Interviewer: The target is a DUF2764 domain-containing protein from Marinifilum: MANMIYLLSSLPSLSFDQHPPITMEEFLSDAKAQLGSGRFQKLESLDFKEVDTFNKDLKGFDKIMLQYRDDLKEIRKAKAENRTPGLMILSNDLVSKNPLECEKSIMKWQWDELSSLEAGENFTFTEILIYKLKLQILSRLESFQVEKGRQVLESVVNPKMKEDNS

The starting minibinder is: MKKKVKKLLKEALKKKHVKQNPFTRKFIKLILDKVDNGESDEEIKKLLYLFLPVLQKIINSNRYSKEVKEEFKEIKEAIKKILN

Computed backbone of the complex, before any changes:
């Protein structure tokens, strides 16, 4: 499959929690040039946020995106009951994290699971789908940095509220 | 030809930015596997000719640092010498 080799081997490396050296638009333009219209439409429909847009060419992805949710329910229940949660997939250290850090830890787990699926492939369409999902994860992580920056700025602009609480 | 290809690609796998680029690394390993399994010189040449535009796209891209481009340029020139 020469087109998959060319597309994948020319793509820049992605690193978790680092700004990607390629935009989603640039990636999709490269993929459109190498994929037939049917595969490109499947790639376009793949959305990290929406399970219903996932196609069956990425087996195991639904488990990665859905199966952690039972552990999140268990974390909330155990916290309300003041007990240690019985988790099947996620780490117990998520119990002590704020909502943003918890979301980042879940995306790190998802990133590592996607990397495991990628390692089992050999120049396949599945690897292109995984690359898109990793770009979506990086985009979400960047939005967390913007949100943290706004929160820090607000605390600097309104310091008297913190002094009132001392 | 196969001996030169094998030596070149084994040295390429040791390079820092090849180690850090999993798809390029995977492609090099695919070529090495074909060499070790007795694939014809013609088929090996086809794979090397496919590798040249991959490397050229990396070299020409704004997506990569100058250090990365220099390393892949060295690999490209060595492949061109094998292909004549």
């Amino acid at each position: 499959m020469a087109n998959m080799i060319y597309l994948l081997s020319s793509l820049p490396s992605l690193s978790f929690d680092q700004h990607p050296p390629i935009t989603m638009e640039e990636f999709l333009s490269d993929a459109k040039a190498q994929l037939g219209s049917g595969r490109f439409q499947k790639l376009e429909s793949l959305d990290f946020k929406e399970v219903d847009t996932f196609n069956k060419d990425l087996k195991g992805f639904d488990k990665i995106m859905l199966q952690y949710r039972d552990d999140l329910k268990e974390i909330r229940k155990a916290k309300a009951e003041n007990r240690t949660p019985g988790l099947m997939i996620l780490s117990n250290d998520l119990v002590s994290k704020n909502p943003l850090e918890c979301e980042k830890s879940i995306m790190k787990w998802q990133w590592d699971e996607l990397s495991s699926l990628e390692a089992g492939e050999n120049f396949t369409f599945t690897e292109i789908l995984i690359y898109k999902l990793k770009l979506q994860i990086l985009s979400r992580l960047e939005s967390f940095q913007v949100e943290k920056g706004r929160q820090v700025l607000e605390s600097v602009v309104n310091p008297k509220m913190k002094e009132d609480n001392s | 030809m196969k001996k030169k290809v094998k030596k070149l690609l084994k040295e390429a796998l040791k390079k820092k930015h090849v180690k850090q680029n999993p798809f390029t690394r995977k492609f090099i390993k695919l070529i090495l596997d074909k060499v070790d399994n007795g694939e014809s010189d013609e088929e090996i040449k086809k794979l090397l000719y496919l590798f040249l535009p991959v490397l050229q796209k990396i070299i020409n891209s704004n997506r990569y640092s100058k250090e990365v481009k220099e390393e892949f340029k060295e690999i490209k020139e060595a492949i061109k010498k094998i292909l004549n």

All structures and effects discussed here come from computation, not from experiment.

With F23→H in the binder, is binding to the target tightened or loosened?

Designer: Seemingly neither, according to the prediction, so the starting design remains our reference. F23, in helix 3, lies against the target's L8, E118, E127 and Y131. Histidine keeps the L8 contact, gives up Y131 and hydrogen-bonds to both glutamates. Those polar bonds may make up for the lost packing.

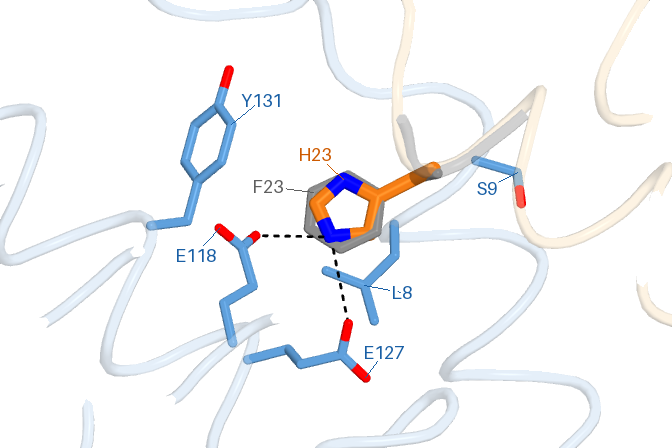
The binder's F23→H, old side chain in gray and new in orange, with target residues L8, S9, E118, E127 and Y131 in blue. Only one of the repeated predictions is pictured each time, with dashes for its possible hydrogen bonds; the text counts only contacts that most of the models share.

Interviewer: What impact does K57→G have on binding strength?

Designer: Predicted binding strength decreases sharply. From helix 4, the lysine rests on the target's Y6 and S10, hydrogen-bonds to S10 and forms a salt bridge with D30. Glycine has no side chain for any of that and also tends to destabilize helices. Either could explain the drop, but the variant cannot be placed reliably on the target.

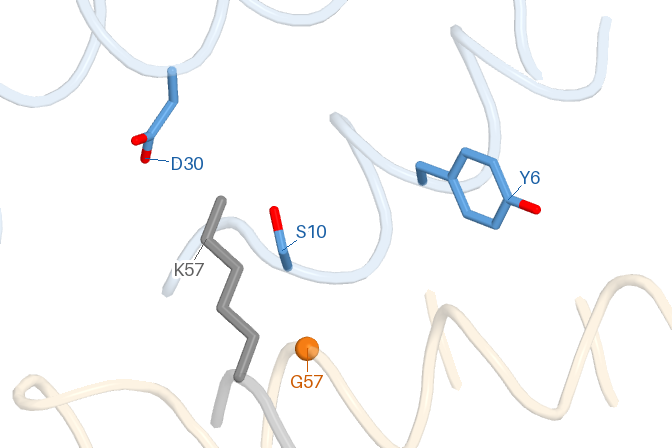
The binder's K57→G with target residues Y6, S10 and D30.

Interviewer: Is binding preserved, improved or reduced following K26→H?

Designer: Greatly reduced, in the prediction. K26 in helix 3 hydrogen-bonds to the backbone of the target's E121, lies against F123 and pairs its charge with E127. Histidine is shorter and mostly uncharged at neutral pH, so it probably cannot do the same, though its own contacts are uncertain.

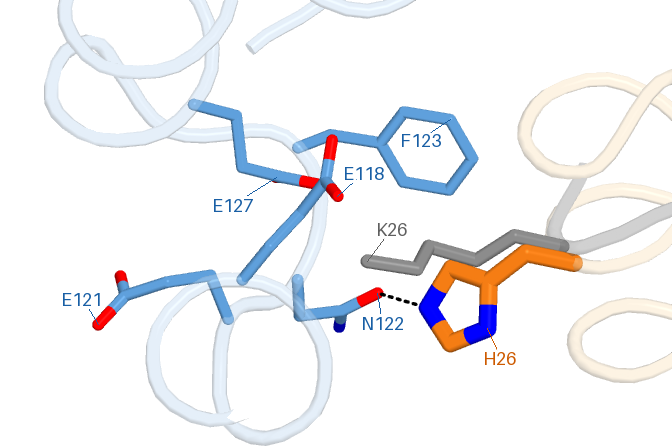
The binder's K26→H with target residues E118, E121, N122, F123 and E127.

Interviewer: Does F23→V tighten or loosen binding?

Designer: It is predicted to loosen it considerably, and no dependable bound structure emerges. Valine is short, branched near the backbone and less suited to a helix. Since histidine is tolerated here, I infer that a flat ring helps span the gap to the target's L8, E118 and E127.

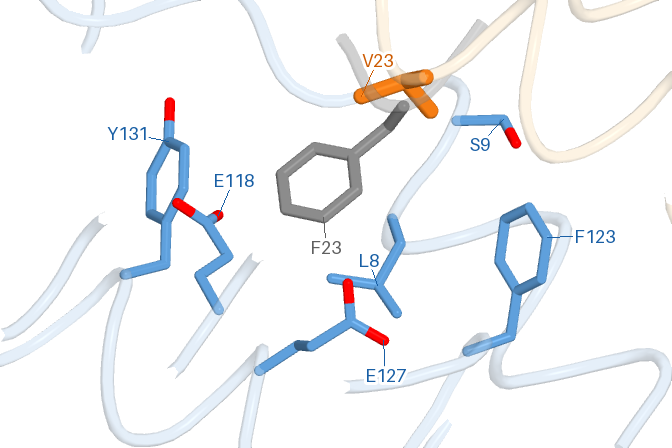
The binder's F23→V with target residues including L8, E118, E127 and Y131.

Interviewer: How does F27→V affect binding strength?

Designer: Computed binding strength decreases. F27, one turn further along helix 3, makes hydrophobic contact with the target's I5 and F123. Where valine would sit is unclear, but it is plausibly too small to cover both.

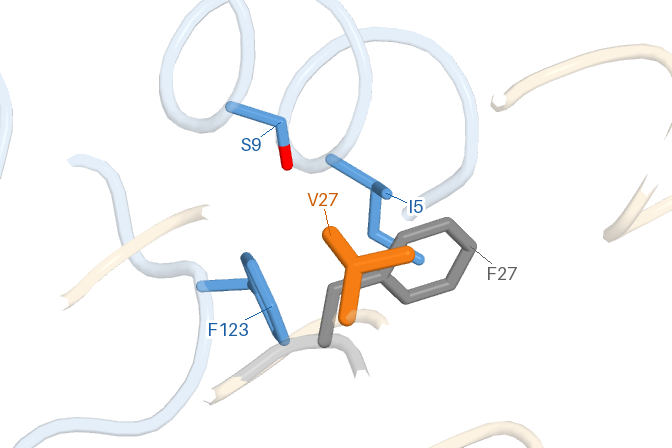
The binder's F27→V with target residues I5, S9 and F123.

Interviewer: Following K57→F, is binding preserved, improved or reduced?

Designer: Predicted binding is much reduced, with no trustworthy placement of the binder. Phenylalanine could in principle lean on the target's Y6, but it cannot reproduce lysine's hydrogen bond to S10 or its salt bridge with D30. Bulk alone seems to be no substitute for a slender, charged side chain.

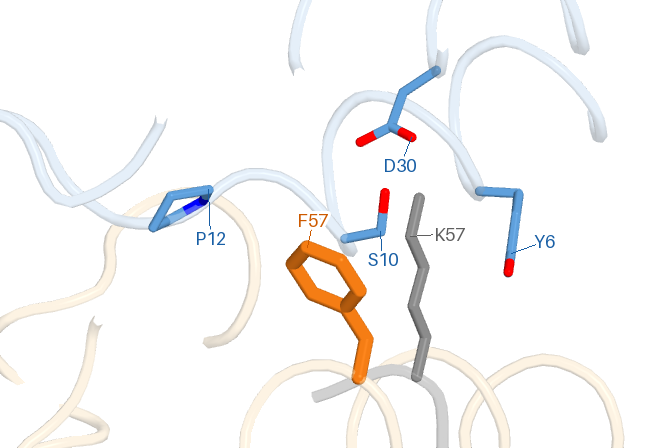
The binder's K57→F with target residues Y6, S10, P12 and D30.

Interviewer: With L50→I, is binding tighter or looser?

Designer: Neither, by the look of the prediction. L50 in helix 4 touches the target's A2 and I5, while isoleucine reaches only A2. A similar hydrophobic side chain appears to be enough, but it brings no gain, so leucine stays.

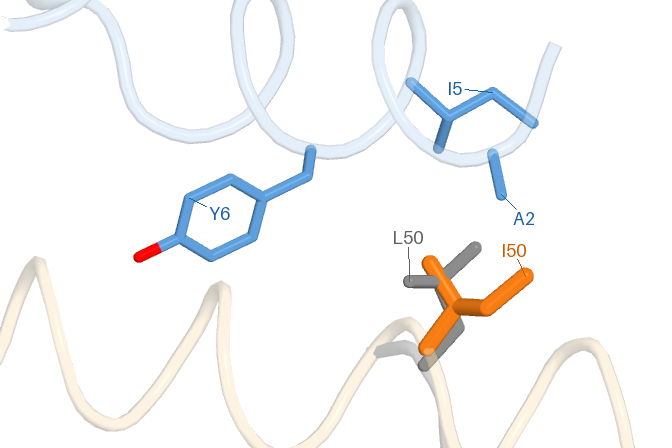
The binder's L50→I with target residues A2, I5 and Y6.

Interviewer: What does N21→Q do to binding strength?

Designer: Predicted binding strength increases, and this variant becomes the reference. N21, in the loop before helix 3, only grazes the target's L11. Glutamine is one methylene longer and brushes P12 and S13 as well. The extra reach may help, but these contacts are faint and the binder's K57 loses its hydrogen bond to the target's S10, so the gain is not fully explained.

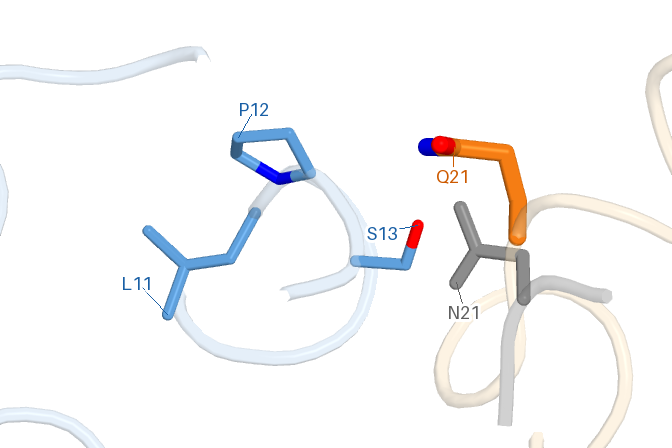
The binder's N21→Q with target residues L11, P12 and S13.

Interviewer: From that reference, does Q21→G preserve, improve or reduce binding?

Designer: It reduces modelled binding, so Q21 is kept. Of glutamine's light contacts with the target's L11, P12 and S13, glycine retains only the last, and it may make the loop floppier. The hydrogen bond from the binder's K57 to the target's S10 returns, which suggests that this bond does not decide the outcome.

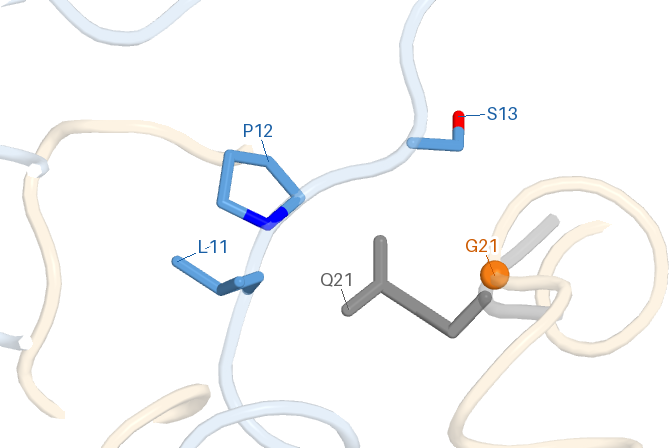
The binder's Q21→G with target residues L11, P12 and S13.

Interviewer: Is binding tightened or loosened by K57→R?

Designer: Loosened a great deal, the prediction says. Arginine keeps the salt bridge with the target's D30, lies against D30 and S10, and hydrogen-bonds to S10, but it loses lysine's packing on Y6. That loss, or the broader charged tip, may be the cost. Taken with glycine and phenylalanine, this suggests that the site needs lysine's shape as well as its charge.

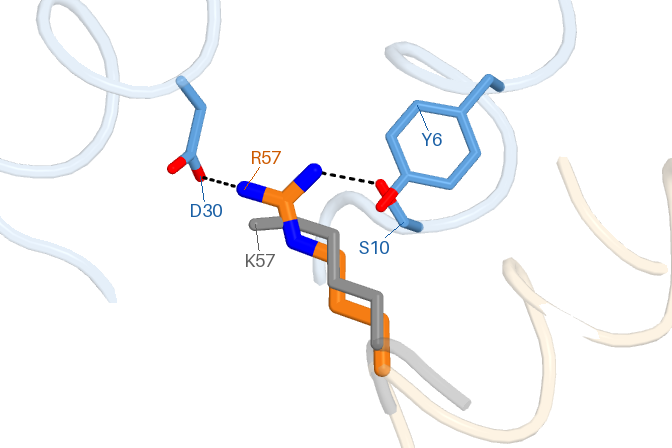
The binder's K57→R with target residues Y6, S10 and D30.

Interviewer: What is the impact of T24→H on binding strength?

Designer: It is expected to fall steeply. T24 in helix 3 hydrogen-bonds to the backbone of the target's S9. A short side chain reaching a backbone implies a close approach, where a histidine ring may not fit. That remains an inference, since the variant has no convincing bound arrangement.

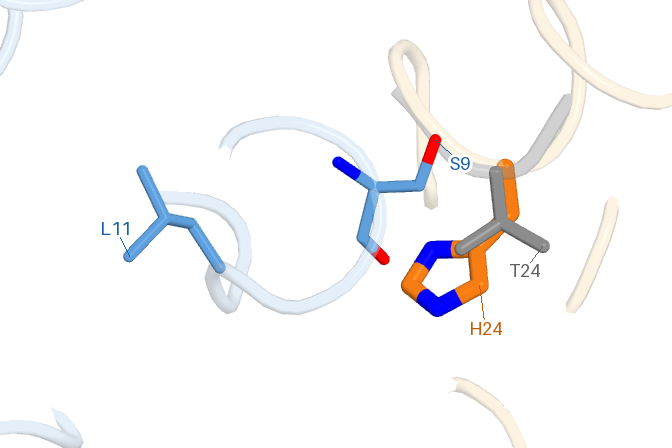
The binder's T24→H with target residues S9 and L11.

Interviewer: With Q21 now in the binder, is binding preserved, improved or reduced following K26→H?

Designer: Again heavily reduced in the prediction, and again the binder's position is uncertain. In this reference K26 still engages the target's E121, F123 and E127, and the altered loop apparently does not compensate for replacing it.

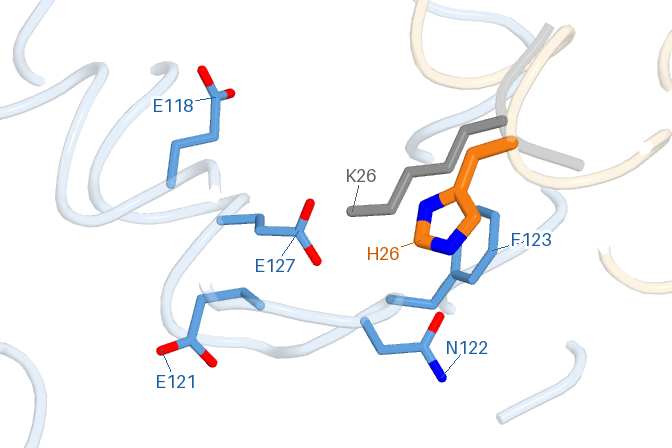
K26→H in the Q21 binder, with target residues E118, E121, N122, F123 and E127.

Interviewer: With Y64→F, does binding tighten or loosen?

Designer: Modelled binding tightens substantially, making this the new reference. Position 64 is in the loop after helix 4. In the starting design, tyrosine hydrogen-bonds to the backbone of the target's S10 and L11, but in the Q21 reference it only skims those residues and P12. Phenylalanine settles against P12, and the binder's Q21 gains a hydrogen bond to the backbone of the target's S13. Removing a hydroxyl that no longer has a firm partner may let the ring sit better on the proline.

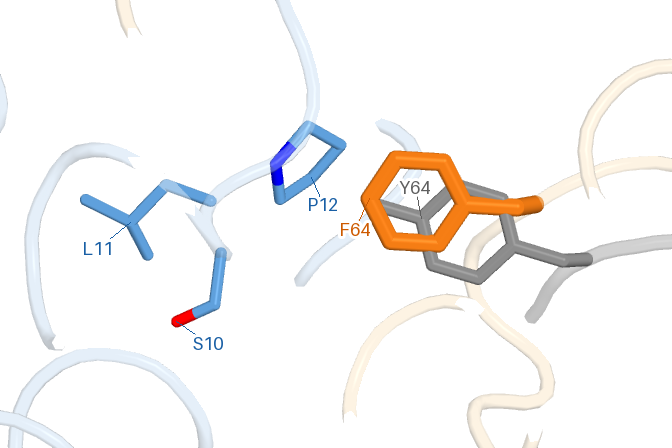
The binder's Y64→F with target residues S10, L11 and P12.

Interviewer: How does binding strength respond to F72→M?

Designer: As computed, it is essentially unaffected, and F72 stays. Neither residue at this helix 5 position makes lasting contact with the target. Elsewhere, the binder's F64 picks up the target's L11 while the binder's R63 comes away from the target's P12, shifts that may offset each other.

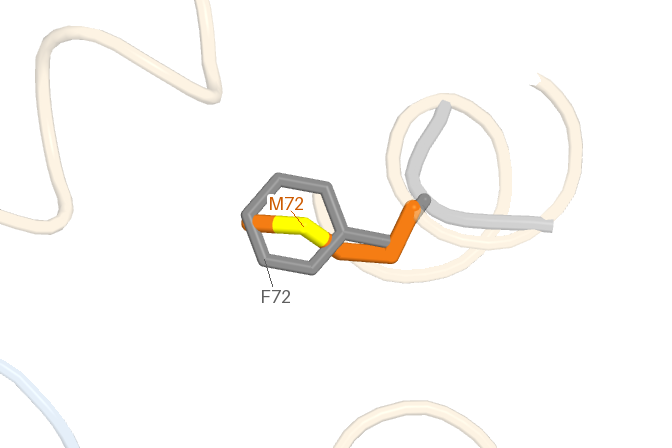
The binder's F72→M, with no target residue near enough to draw.

Interviewer: Does K76→M leave binding preserved, improved or reduced?

Designer: Preserved, by the prediction, so the reference is unchanged. This position is also in helix 5, and neither lysine nor methionine steadily engages the target. That is probably why losing this charge matters so little.

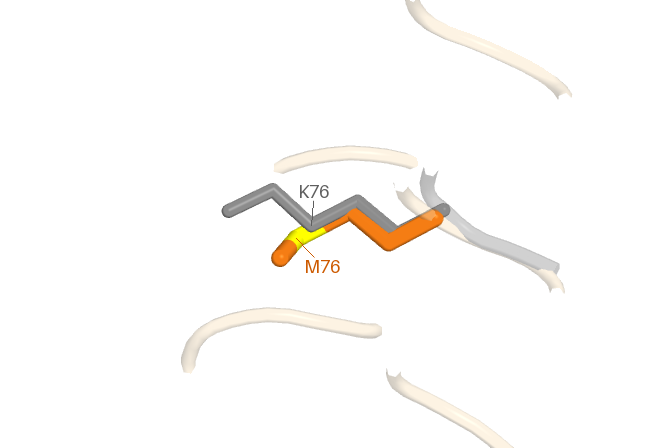
The binder's K76→M, with no target residue close enough to show.

Interviewer: And F64→Q, tighter or looser?

Designer: Much looser, as modelled, so F64 is kept. Glutamine only brushes the target's P12, and other binder residues lose contacts too: Q21 its bond to the target's S13, I58 its packing on S10, and R63 its packing on P12. The binder's K57 regains its hydrogen bond to S10 without rescuing the variant. The nonpolar ring seems to support this whole part of the interface.

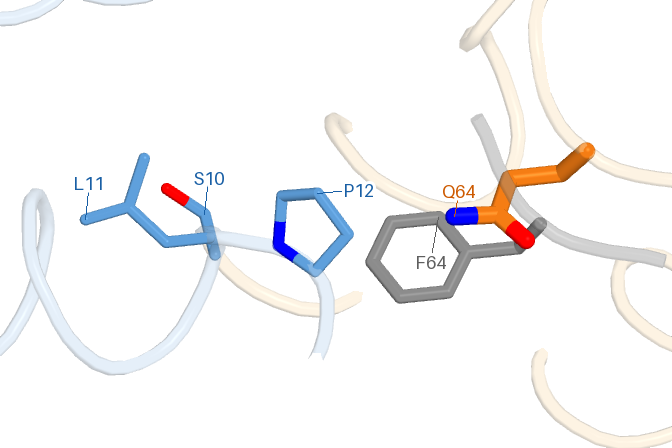
The binder's F64→Q with target residues S10, L11 and P12.

Interviewer: What effect does Q20→K have on binding strength?

Designer: Predicted strength is about the same, and the substitution is not carried forward. This helix 2 residue hydrogen-bonds to the target's S13 through its own backbone. Lysine keeps that bond, so the side chain plausibly matters little.

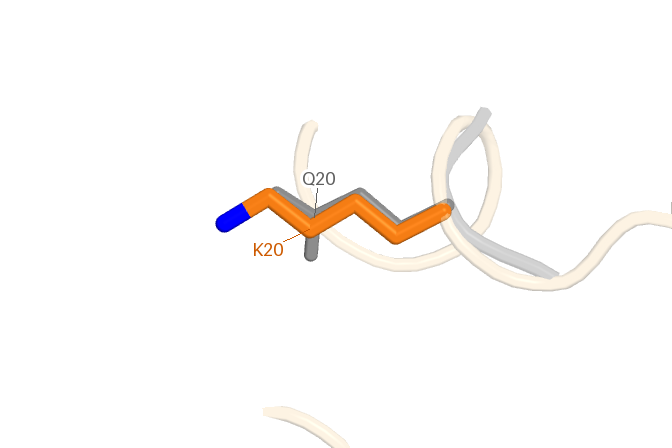
The binder's Q20→K, with no target residue drawn.

Interviewer: Which design comes out best overall?

Designer: The one carrying N21→Q/Y64→F, which is predicted to bind far better than the start and has a confidently modelled interface: MKKKVKKLLKEALKKKHVKQQPFTRKFIKLILDKVDNGESDEEIKKLLYLFLPVLQKIINSNRFSKEVKEEFKEIKEAIKKILN

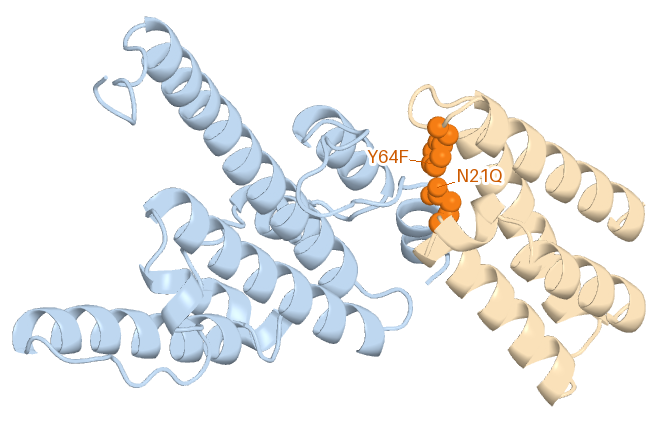
The final complex, with the target in pale blue, the binder in pale orange and the side chains from N21→Q/Y64→F as orange spheres.

Interviewer: So what does this target want from a binder?

Designer: The predictions favor an interface carried by helices 3 and 4 and their flanking loops. In helix 3, they favor a ring at 23, phenylalanine or histidine, against the target's L8, E118 and E127, and phenylalanine at 27 against its I5 and F123. They also favor a small threonine at 24 to bond with the target's S9 backbone, and lysine at 26 to reach its E121 and E127.

In helix 4, leucine or isoleucine serves at 50, while 57 prefers lysine, which both packs on the target's Y6 and pairs with its D30. In the loops, glutamine at 21 and phenylalanine at 64 suit the target's stretch from L11 to S13. The binder's L30, V54, I58 and R63 also make contacts, though no variant tests them.

The predictions argue against valine at 23 or 27, histidine at 24 or 26, glycine at 21, glutamine at 64, and glycine, phenylalanine or even arginine at 57. The substitutions at 20, 72 and 76, where the side chains make no steady contact with the target, offer little either way.